Shaping a Minibinder against MraZ

A lone tryptophan lies in the helical part of the binding site on MraZ, a bacterial transcriptional regulator. Acidic and aliphatic side chains surround it, and a set of largely polar strands completes the surface. The binder is a 64-residue miniprotein that meets this site with two helices and the loop between them. Nothing is measured in a laboratory: structures and outcomes alike are computed predictions.

The target sequence is: MFLGEYSHTLDSKGRLTIPAKFRDQLAPGLVVTRSPLDRCLLVMPRAKWDEVAEKISALPLADPRSALLRRAIFSAAEDFKPDKQGRILISQRLRDYAQIETEIVIAGVNTFLELWNPDNWSEKVLQQLESGDIDADLFAALQV

The starting binder sequence is: SMSPEEKAARRAELEAELAELKQERSEIFAFLGKFPDDEGGQRKARIVLAKIDITLAQIKALDQ

In silico complex, binder last:
Amino acid sequence: MFLGEYSHTLDSKGRLTIPAKFRDQLAPGLVVTRSPLDRCLLVMPRAKWDEVAEKISALPLADPRSALLRRAIFSAAEDFKPDKQGRILISQRLRDYAQIETEIVIAGVNTFLELWNPDNWSEKVLQQLESGDIDADLFAALQV
Amino acid sequence: SMSPEEKAARRAELEAELAELKQERSEIFAFLGKFPDDEGGQRKARIVLAKIDITLAQIKALDQ
């Protein structure tokens, strides 16, 4: 369970220190890849990654949309176990996709994490507040 | 309603405030690079990010 917003800075080698609150959930292994929806990175526990990867791999092989999604998600995906200090190395390729230099906003979205450039995060929050994109009908359908 | 000159002056004021907030953000993020689990630092980061979000919304409102 990944909740809350945290701010971090990569070290000189491009390593991210995982927030202490999340280390037990990510210690067995994790995958970092590109988000297909936004210019951010996804950090998934290995078990969550295995679930998502199976669903994407089951898509029809001949469908060009499936090929684009497989390439976007799998070709940039990197698997890690955090080091003893809870750090993972984020490749330059992944950082370039998310427009991350050193500063990162980490957003918990329950089953995985998102990594954002801080300016892009602020722009995303502004867009959501202006558009009212939170779907009240979807929330009501959850009967909560 | 604001004149074009009044909007330009207000925008310049908000852009200057945004620049100061981004400098403060950079300082907080540099601290968190060394002490990423410091709760006081994380609280300061949330506050400065919220102030940036509000300032951006005010700038955006001048275009509407």

At the outset, the binder's first helix runs past target residues Ser7, Glu103, Pro118 and Asp119, while its second reaches from the target's Glu5 to Glu130. Below, residues numbered from 22 to 60 are the binder's, and all others are the target's. Each trial is made from, and compared with, the best design so far, called the working design.

The first trial, F29I/A45S/A50K/L56M, is computed to be positive for binding. In the first helix, Ile29 keeps the phenylalanine's packing against target Ser7 and Glu103 but gives up Ile104, Pro118 and a backbone hydrogen bond to Thr9. In the second, Ser45 turns a glancing contact with Ser7 into a hydrogen bond, and Met56 settles against Ser122, Glu123 and Leu126, a helix that leucine only grazed. Lys50 finds no steady partner. The new hydroxyl and the longer, flexible methionine plausibly help, though no mutation is isolated. All four enter the working design.

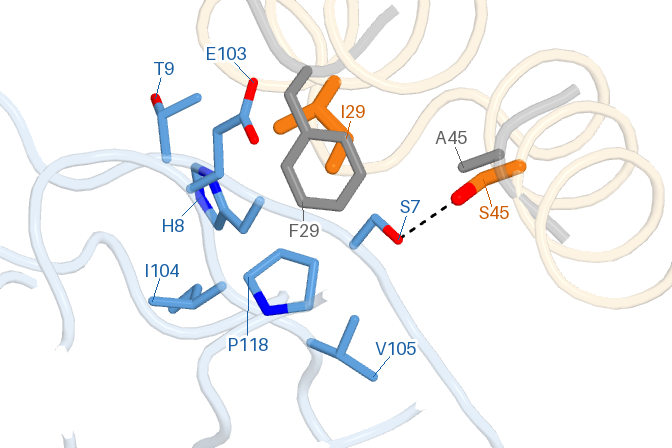
F29I and A45S near target Ser7, Glu103 and Pro118, with old side chains in gray, new ones in orange and target residues in blue. Here and below, any dashes link polar atoms that lie close in one sampled model; some don't hold up in repeat predictions, and the text doesn't count them.

In the second trial, I29L/M56Q sharply decreases predicted affinity. Leu29 packs much as isoleucine does and even recovers the backbone bond to Thr9, but Gln56 merely brushes Ser122 and Glu123 and leaves Leu126. A polar amide may be a poor substitute for methionine's nonpolar surface. The pair is discarded.

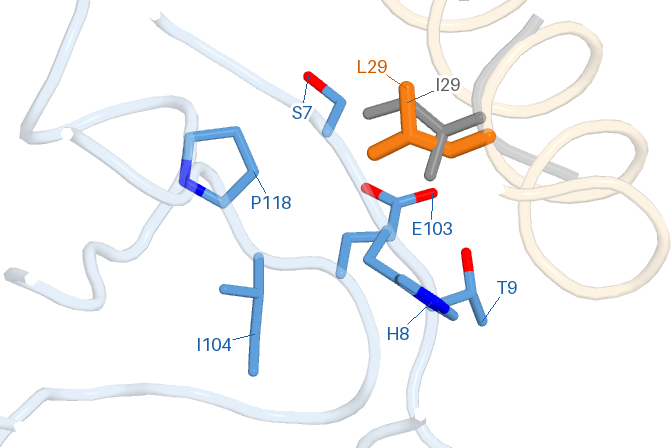
I29L beside target Ser7, Thr9 and Glu103.

After A30Q/D53L, the binder is expected to hold the target more tightly. Ala30 hardly reached Thr9, whereas Gln30 hydrogen-bonds to Glu103. Asp53 rested on Val125 alone, whereas Leu53 also covers Leu126 and Leu129. Offering a donor to a carboxylate and removing a charge from a hydrophobic patch both make chemical sense, and both mutations are kept.

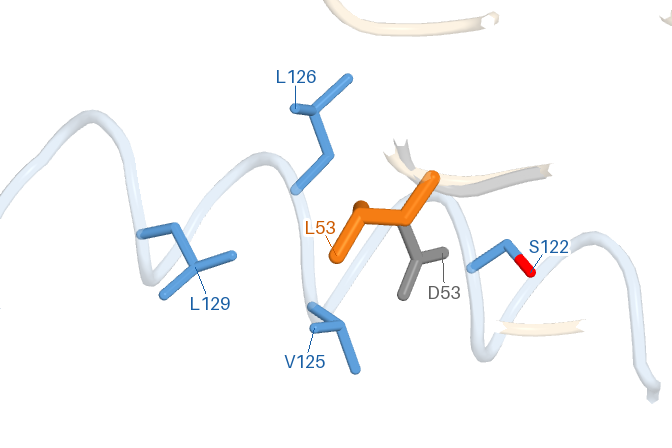
D53L among target Ser122, Val125, Leu126 and Leu129.

I29V/R46K, the fourth trial, likely disfavors complex formation strongly. The shorter Val29 slips from Ser7 and His8 toward Thr9, and Gln30 loses its bond to Glu103, which pairs with Arg25 instead. Lys46 retains the arginine's hydrogen bond to the Glu5 backbone. The contacts suggest a disturbed first helix, although either mutation could be responsible, and neither is kept.

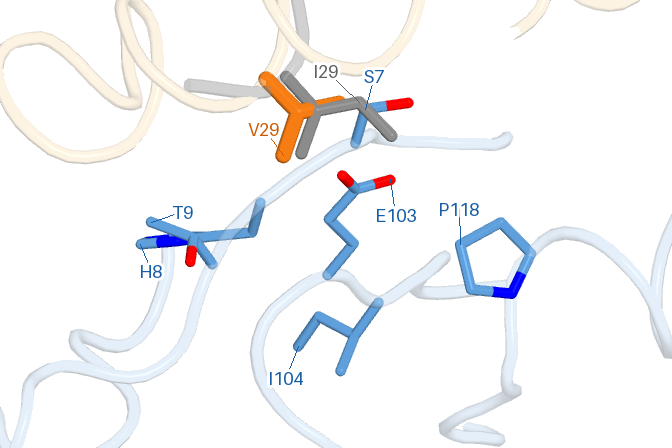
I29V near target Ser7, His8, Thr9 and Glu103.

With S26T/L49R in place, the modelled target is engaged less well. Thr26 preserves the serine's hydrogen bond to Glu103 and adds packing. Arg49 replaces leucine's packing on Glu5 with a salt bridge, bonds to Ser7 and lies against Val105. Yet Ile29 leaves His8 and Gln30 releases Glu103. These losses, or the cost of burying a charge, may outweigh the gains, and the working design stands.

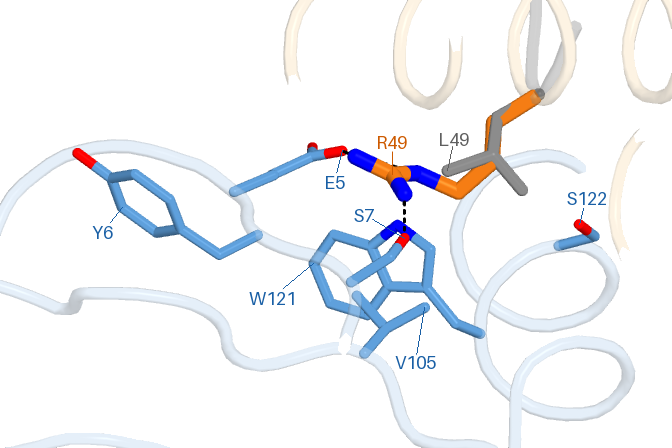
L49R near target Glu5, Ser7, Val105 and Trp121.

Predicted binding by I52K/A57P trails far behind, and the complex cannot be placed reliably. Ile52 and Ala57 only skimmed Ser122 and Leu126, respectively, so lost contacts explain little. Proline lacks the amide hydrogen that a helix needs and may distort the second helix. The variant is dropped.

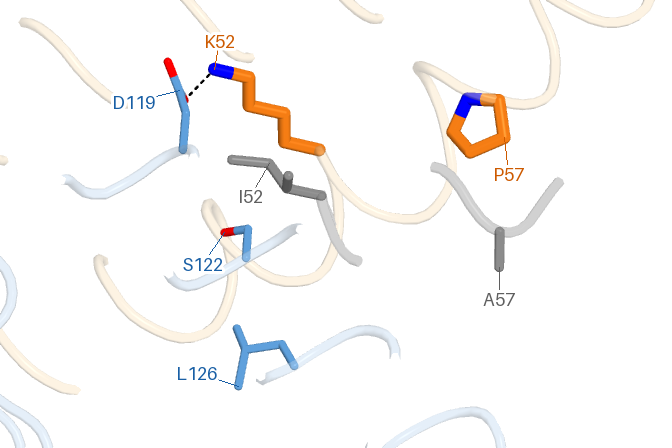
I52K and A57P near target Asp119, Ser122 and Leu126.

The seventh trial, K22R/L53A, is computed to be positive for binding. Arg22 maintains the lysine's salt bridge to Asp119. Ala53 gives up Val125 and Leu129, keeps Leu126 and gains Ser122 and Gln127. Meanwhile Leu49 comes to rest on Val105 and Pro118, and Arg46 on Glu5, although Ile29 loses His8 and the loop's Asp37 loses target Ala20. A smaller side chain may let the second helix sit differently, but the arginine could also contribute. Both are carried forward.

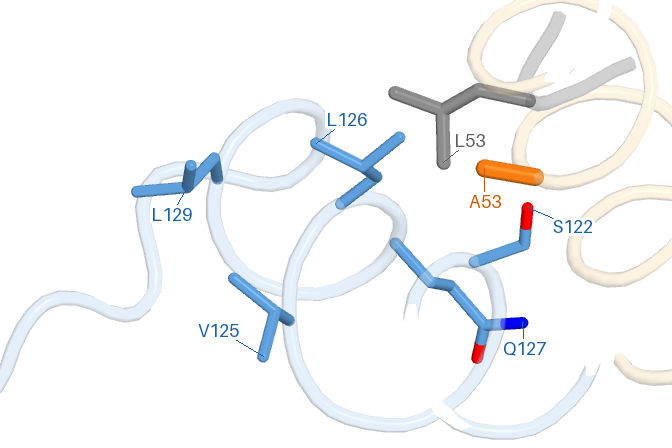
L53A facing target Ser122, Val125, Leu126, Gln127 and Leu129.

Within this binder, I54M/A57E leaves predicted affinity essentially unaltered. Ile54 scarcely met Glu130, and Met54 has no lasting contact. Glu57 leans on Gln127 as alanine did, and Lys60 gains a hydrogen bond to the same residue. These positions appear peripheral, and the working design is unchanged.

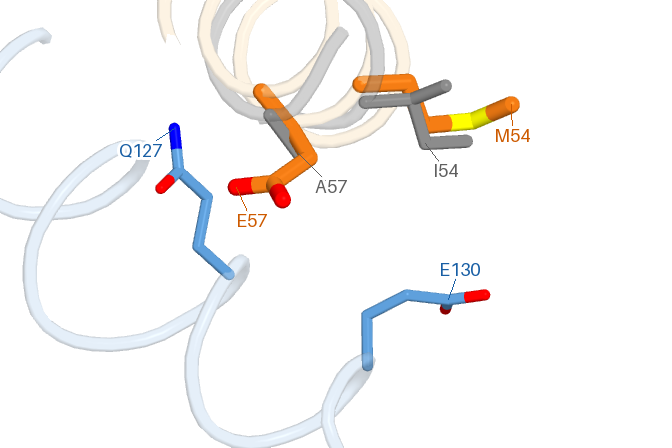
A57E and I54M near target Gln127 and Glu130.

After Q42W/A53N, the binder is expected to hold on far more loosely, with no dependable bound arrangement. Gln42 had packed on Tyr6 and bonded to the Ser7 backbone, a role that a bulky indole may be unable to fill. Asn53 brings a polar group to where alanine fitted against Leu126. Either could be disruptive, and both are set aside.

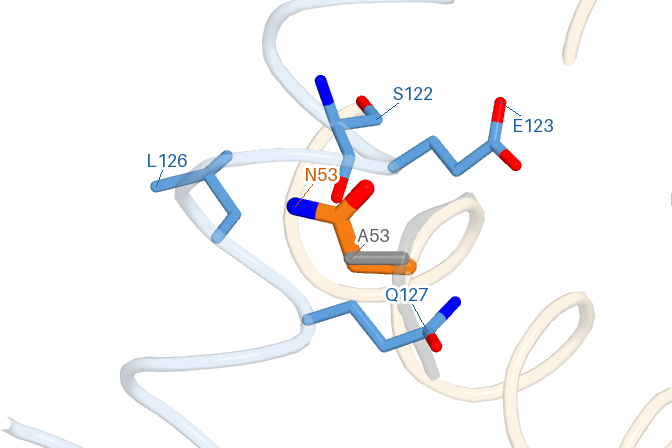
A53N, with the variant laid onto the earlier design's pose, near target Ser122, Leu126 and Gln127.

R25K/I29V, the tenth trial, likely weighs heavily against complex formation. Arg25 packed on Pro118 and formed a salt bridge with Asp119, but Lys25 abandons both for Glu103. Val29 loses Ser7 and Pro118, keeping only Glu103, while Gln30 loses its hydrogen bond and Leu49 its packing. Charge alone seems not to reproduce arginine's reach and flat guanidinium group, though valine confounds the comparison. Neither mutation is retained.

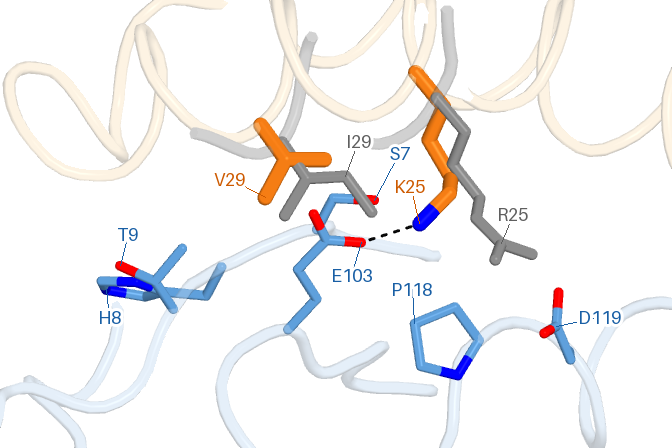
I29V and R25K near target Ser7, Glu103, Pro118 and Asp119.

With S26H/Q30H in place, the modelled target is engaged about as well as before. His26 takes over the serine's hydrogen bond to Glu103. His30 loses the glutamine's, but Arg25 gains a salt bridge there, so this carboxylate may accept several combinations of partners. The working design stays as it is.

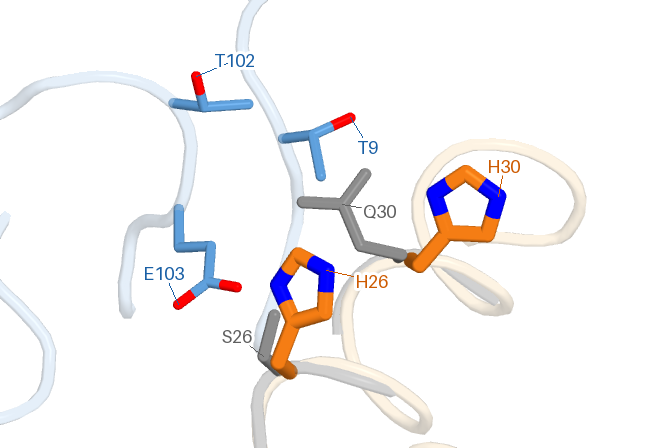
S26H and Q30H near target Thr9, Thr102 and Glu103.

Predicted binding by R46N/K50I falls short of the working design's. Asn46 still bonds to the Glu5 backbone but no longer packs on that residue. Lys50, which by now packs on Glu130 and forms a salt bridge with it, becomes an isoleucine without a steady partner, and Ala57 leaves Gln127. Long, basic side chains probably suit these glutamates better, and the originals remain.

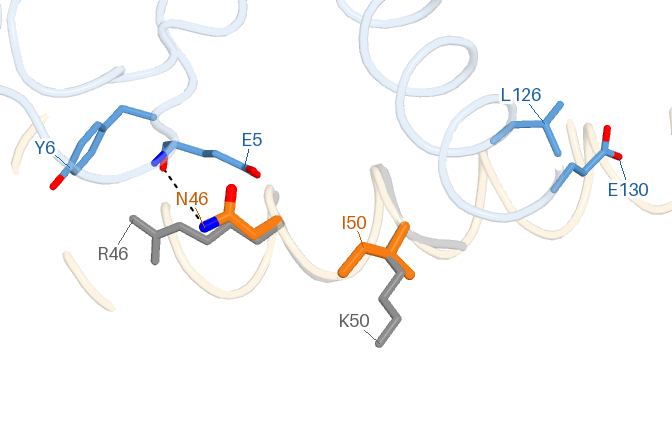
R46N and K50I near target Glu5, Tyr6, Leu126 and Glu130.

The thirteenth trial, S26A/I29M/R46Q/L49A, is computed to be strongly negative for binding. Met29 reproduces the isoleucine's contacts, but Ala26 has no hydroxyl for Glu103, Gln46 keeps only the bond to the Glu5 backbone, and Ala49 cannot reach Val105 or Pro118. Gln30, Lys50 and Ile52 also lose interactions, while Arg25 gains Glu103. The cost is probably spread across both helices, and the set is rejected.

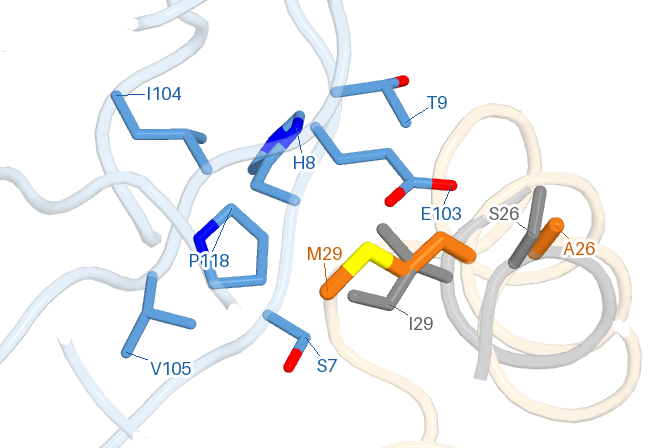
I29M and S26A near target Ser7, Glu103 and Pro118.

R25D/K50P greatly decreases predicted affinity and leaves the binder's position uncertain. Asp25 puts a negative charge where arginine paired with Asp119, inviting repulsion. Pro50 removes the charge that paired with Glu130 and may strain the second helix. Neither is adopted.

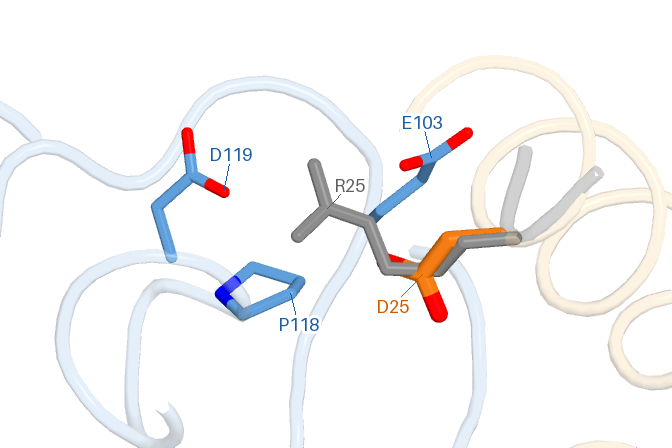
R25D, with the variant laid onto the earlier design's pose, near target Glu103, Pro118 and Asp119.

After R25F/I29Y, the binder is expected to grip much more loosely. Phe25 still packs on Pro118 but cannot form the salt bridge to Asp119. Tyr29 leaves Pro118, spreads over His8, Thr9 and Ile104, and bonds to the Ile104 backbone. However, Ser26 and Gln30 both lose Glu103, and Leu49 loses Val105. The rings may win contacts by displacing their neighbors, and the pair is discarded.

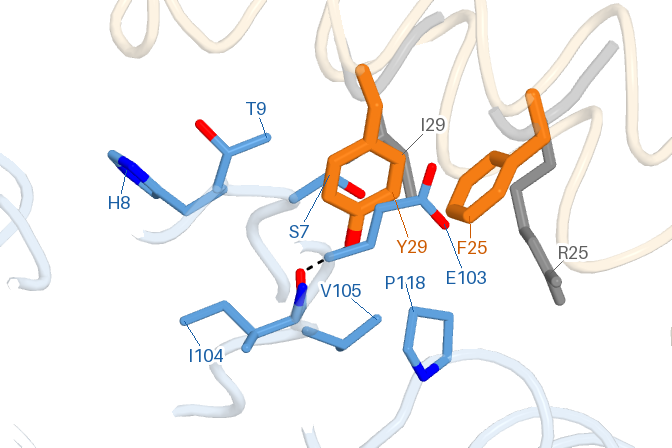
I29Y and R25F near target Ser7, Thr9, Glu103, Ile104 and Pro118.

L49Y/K50P, the sixteenth trial, likely disfavors complex formation. Tyr49 keeps the leucine's contacts, adds Glu5 and Trp121, and hydrogen-bonds to Ser7. Pro50 forfeits Glu130 and just grazes Val125, while Ile29 loses Ser7 and Ala57 loses Gln127. Proline could be masking a useful tyrosine, but neither is kept. Because this complex retains a defined pose with Pro50, the earlier collapse with R25D/K50P probably owes much to the aspartate.

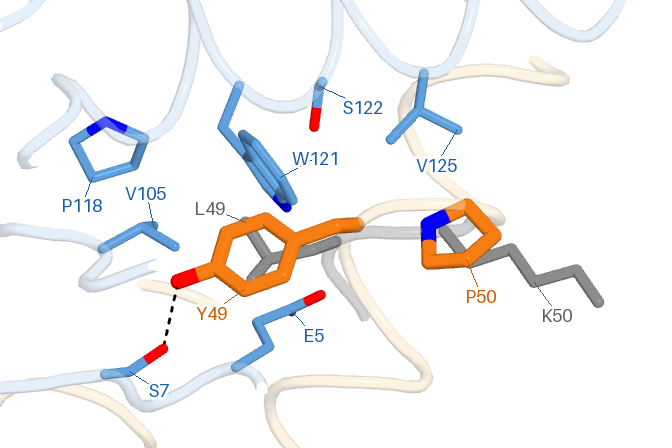
L49Y and K50P near target Glu5, Ser7, Val105, Trp121 and Val125.

With R25M/R46I in place, modelled engagement is far worse, and no credible pose emerges. Hydrophobic side chains replace the arginines that met Asp119 and Glu5, presumably leaving both acidic regions without a complementary charge. The arginines stay.

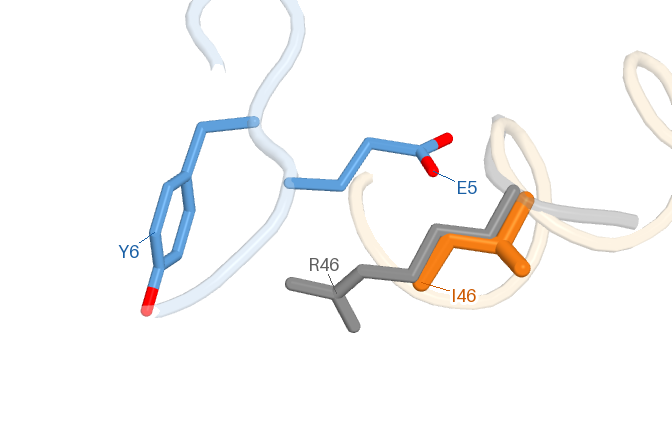
R46I, with the variant laid onto the earlier design's pose, beside target Glu5 and Tyr6.

Predicted binding by L32Y/P36G/E39I/R46K lags far behind, again without a reliable pose. Leu32 had packed on Ser7, Pro36 on His8 and Arg46 on Glu5, while Glu39 formed a salt bridge with target Lys21. Glycine may loosen the loop, and isoleucine cannot pair with a lysine, but the causes cannot be separated. All four are dropped.

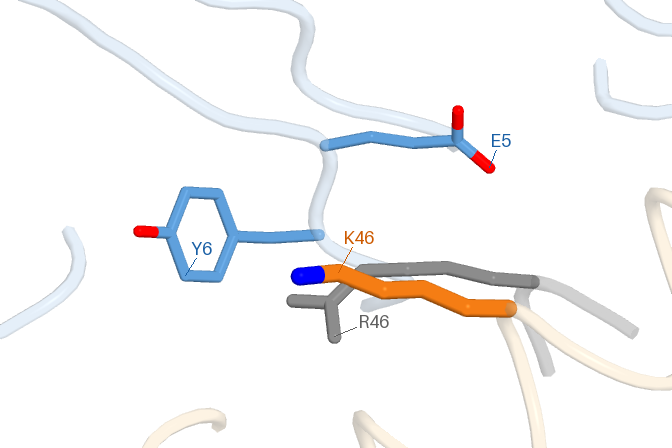
R46K beside target Glu5 and Tyr6.

The nineteenth trial, G33N/S45I/L49V/K50R, is computed to be strongly negative for binding, with the complex poorly defined. Asn33 adds bulk where glycine skirted His8 and Thr9, Ile45 removes the hydroxyl that bonded to Ser7, and Val49 shortens the side chain covering Val105 and Pro118. Arg50 preserves the charge that faced Glu130. Crowding along the target strand is a possible cause, and the variant is not kept.

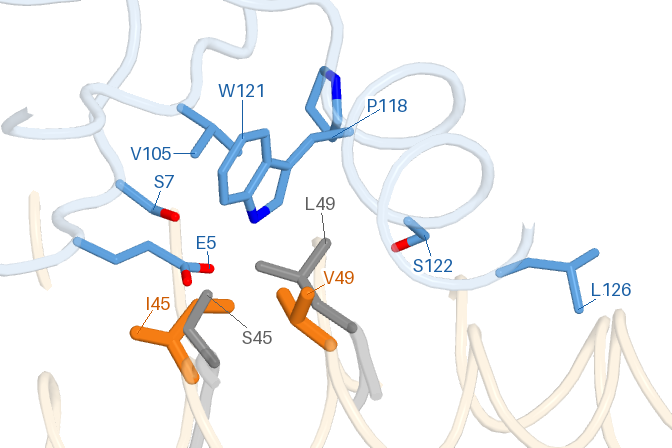
L49V and S45I near target Ser7, Val105, Pro118 and Trp121.

The best design overall is thus the one reached in the seventh trial, which carries K22R/F29I/A30Q/A45S/A50K/L53A/L56M relative to the start. It is predicted to bind far better than the starting design, with a confidently modelled interface.

Its sequence is: SMSPEEKAARRAELEAELAELRQERSEIIQFLGKFPDDEGGQRKSRIVLKKIAITMAQIKALDQ

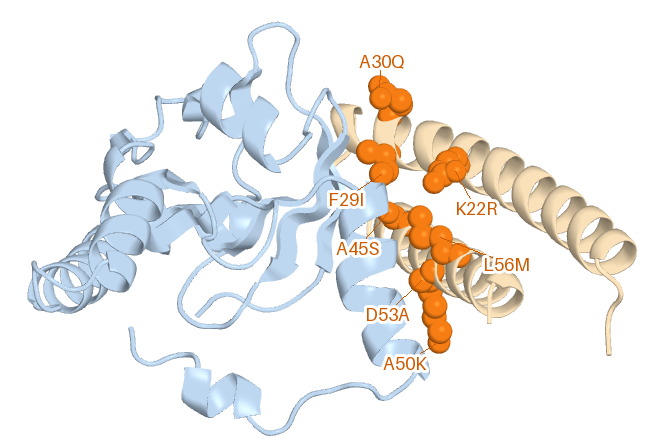
The whole final complex, with the target in pale blue, the binder in pale orange and side chains that differ from the start as orange spheres.

The predictions favor a binder that answers this target's acidic residues with long, basic side chains: Arg22 and Arg25 at Asp119, Arg46 at Glu5, and Lys50 at Glu130. They favor hydrogen-bonding groups at binder positions 26 and 30 for Glu103, with some latitude, and Gln42 and a small Ser45 along Tyr6 and Ser7. Glu39 complements the target's Lys21. Between these polar contacts, moderately sized nonpolar residues fit best: Ile29 against Ser7, Glu103 and Pro118, Leu49 over Val105 and Pro118, and a compact Ala53 and flexible Met56 along the helix bearing Ser122.

Since every trial combines mutations, these preferences remain inferences. The predictions argue against replacing Arg25, Ile29 or Arg46, even conservatively, against shrinking Leu49 or making positions 53 and 56 polar, and against proline within the second helix. They also give no reason to pursue extra contacts at one position when its neighbors lose theirs.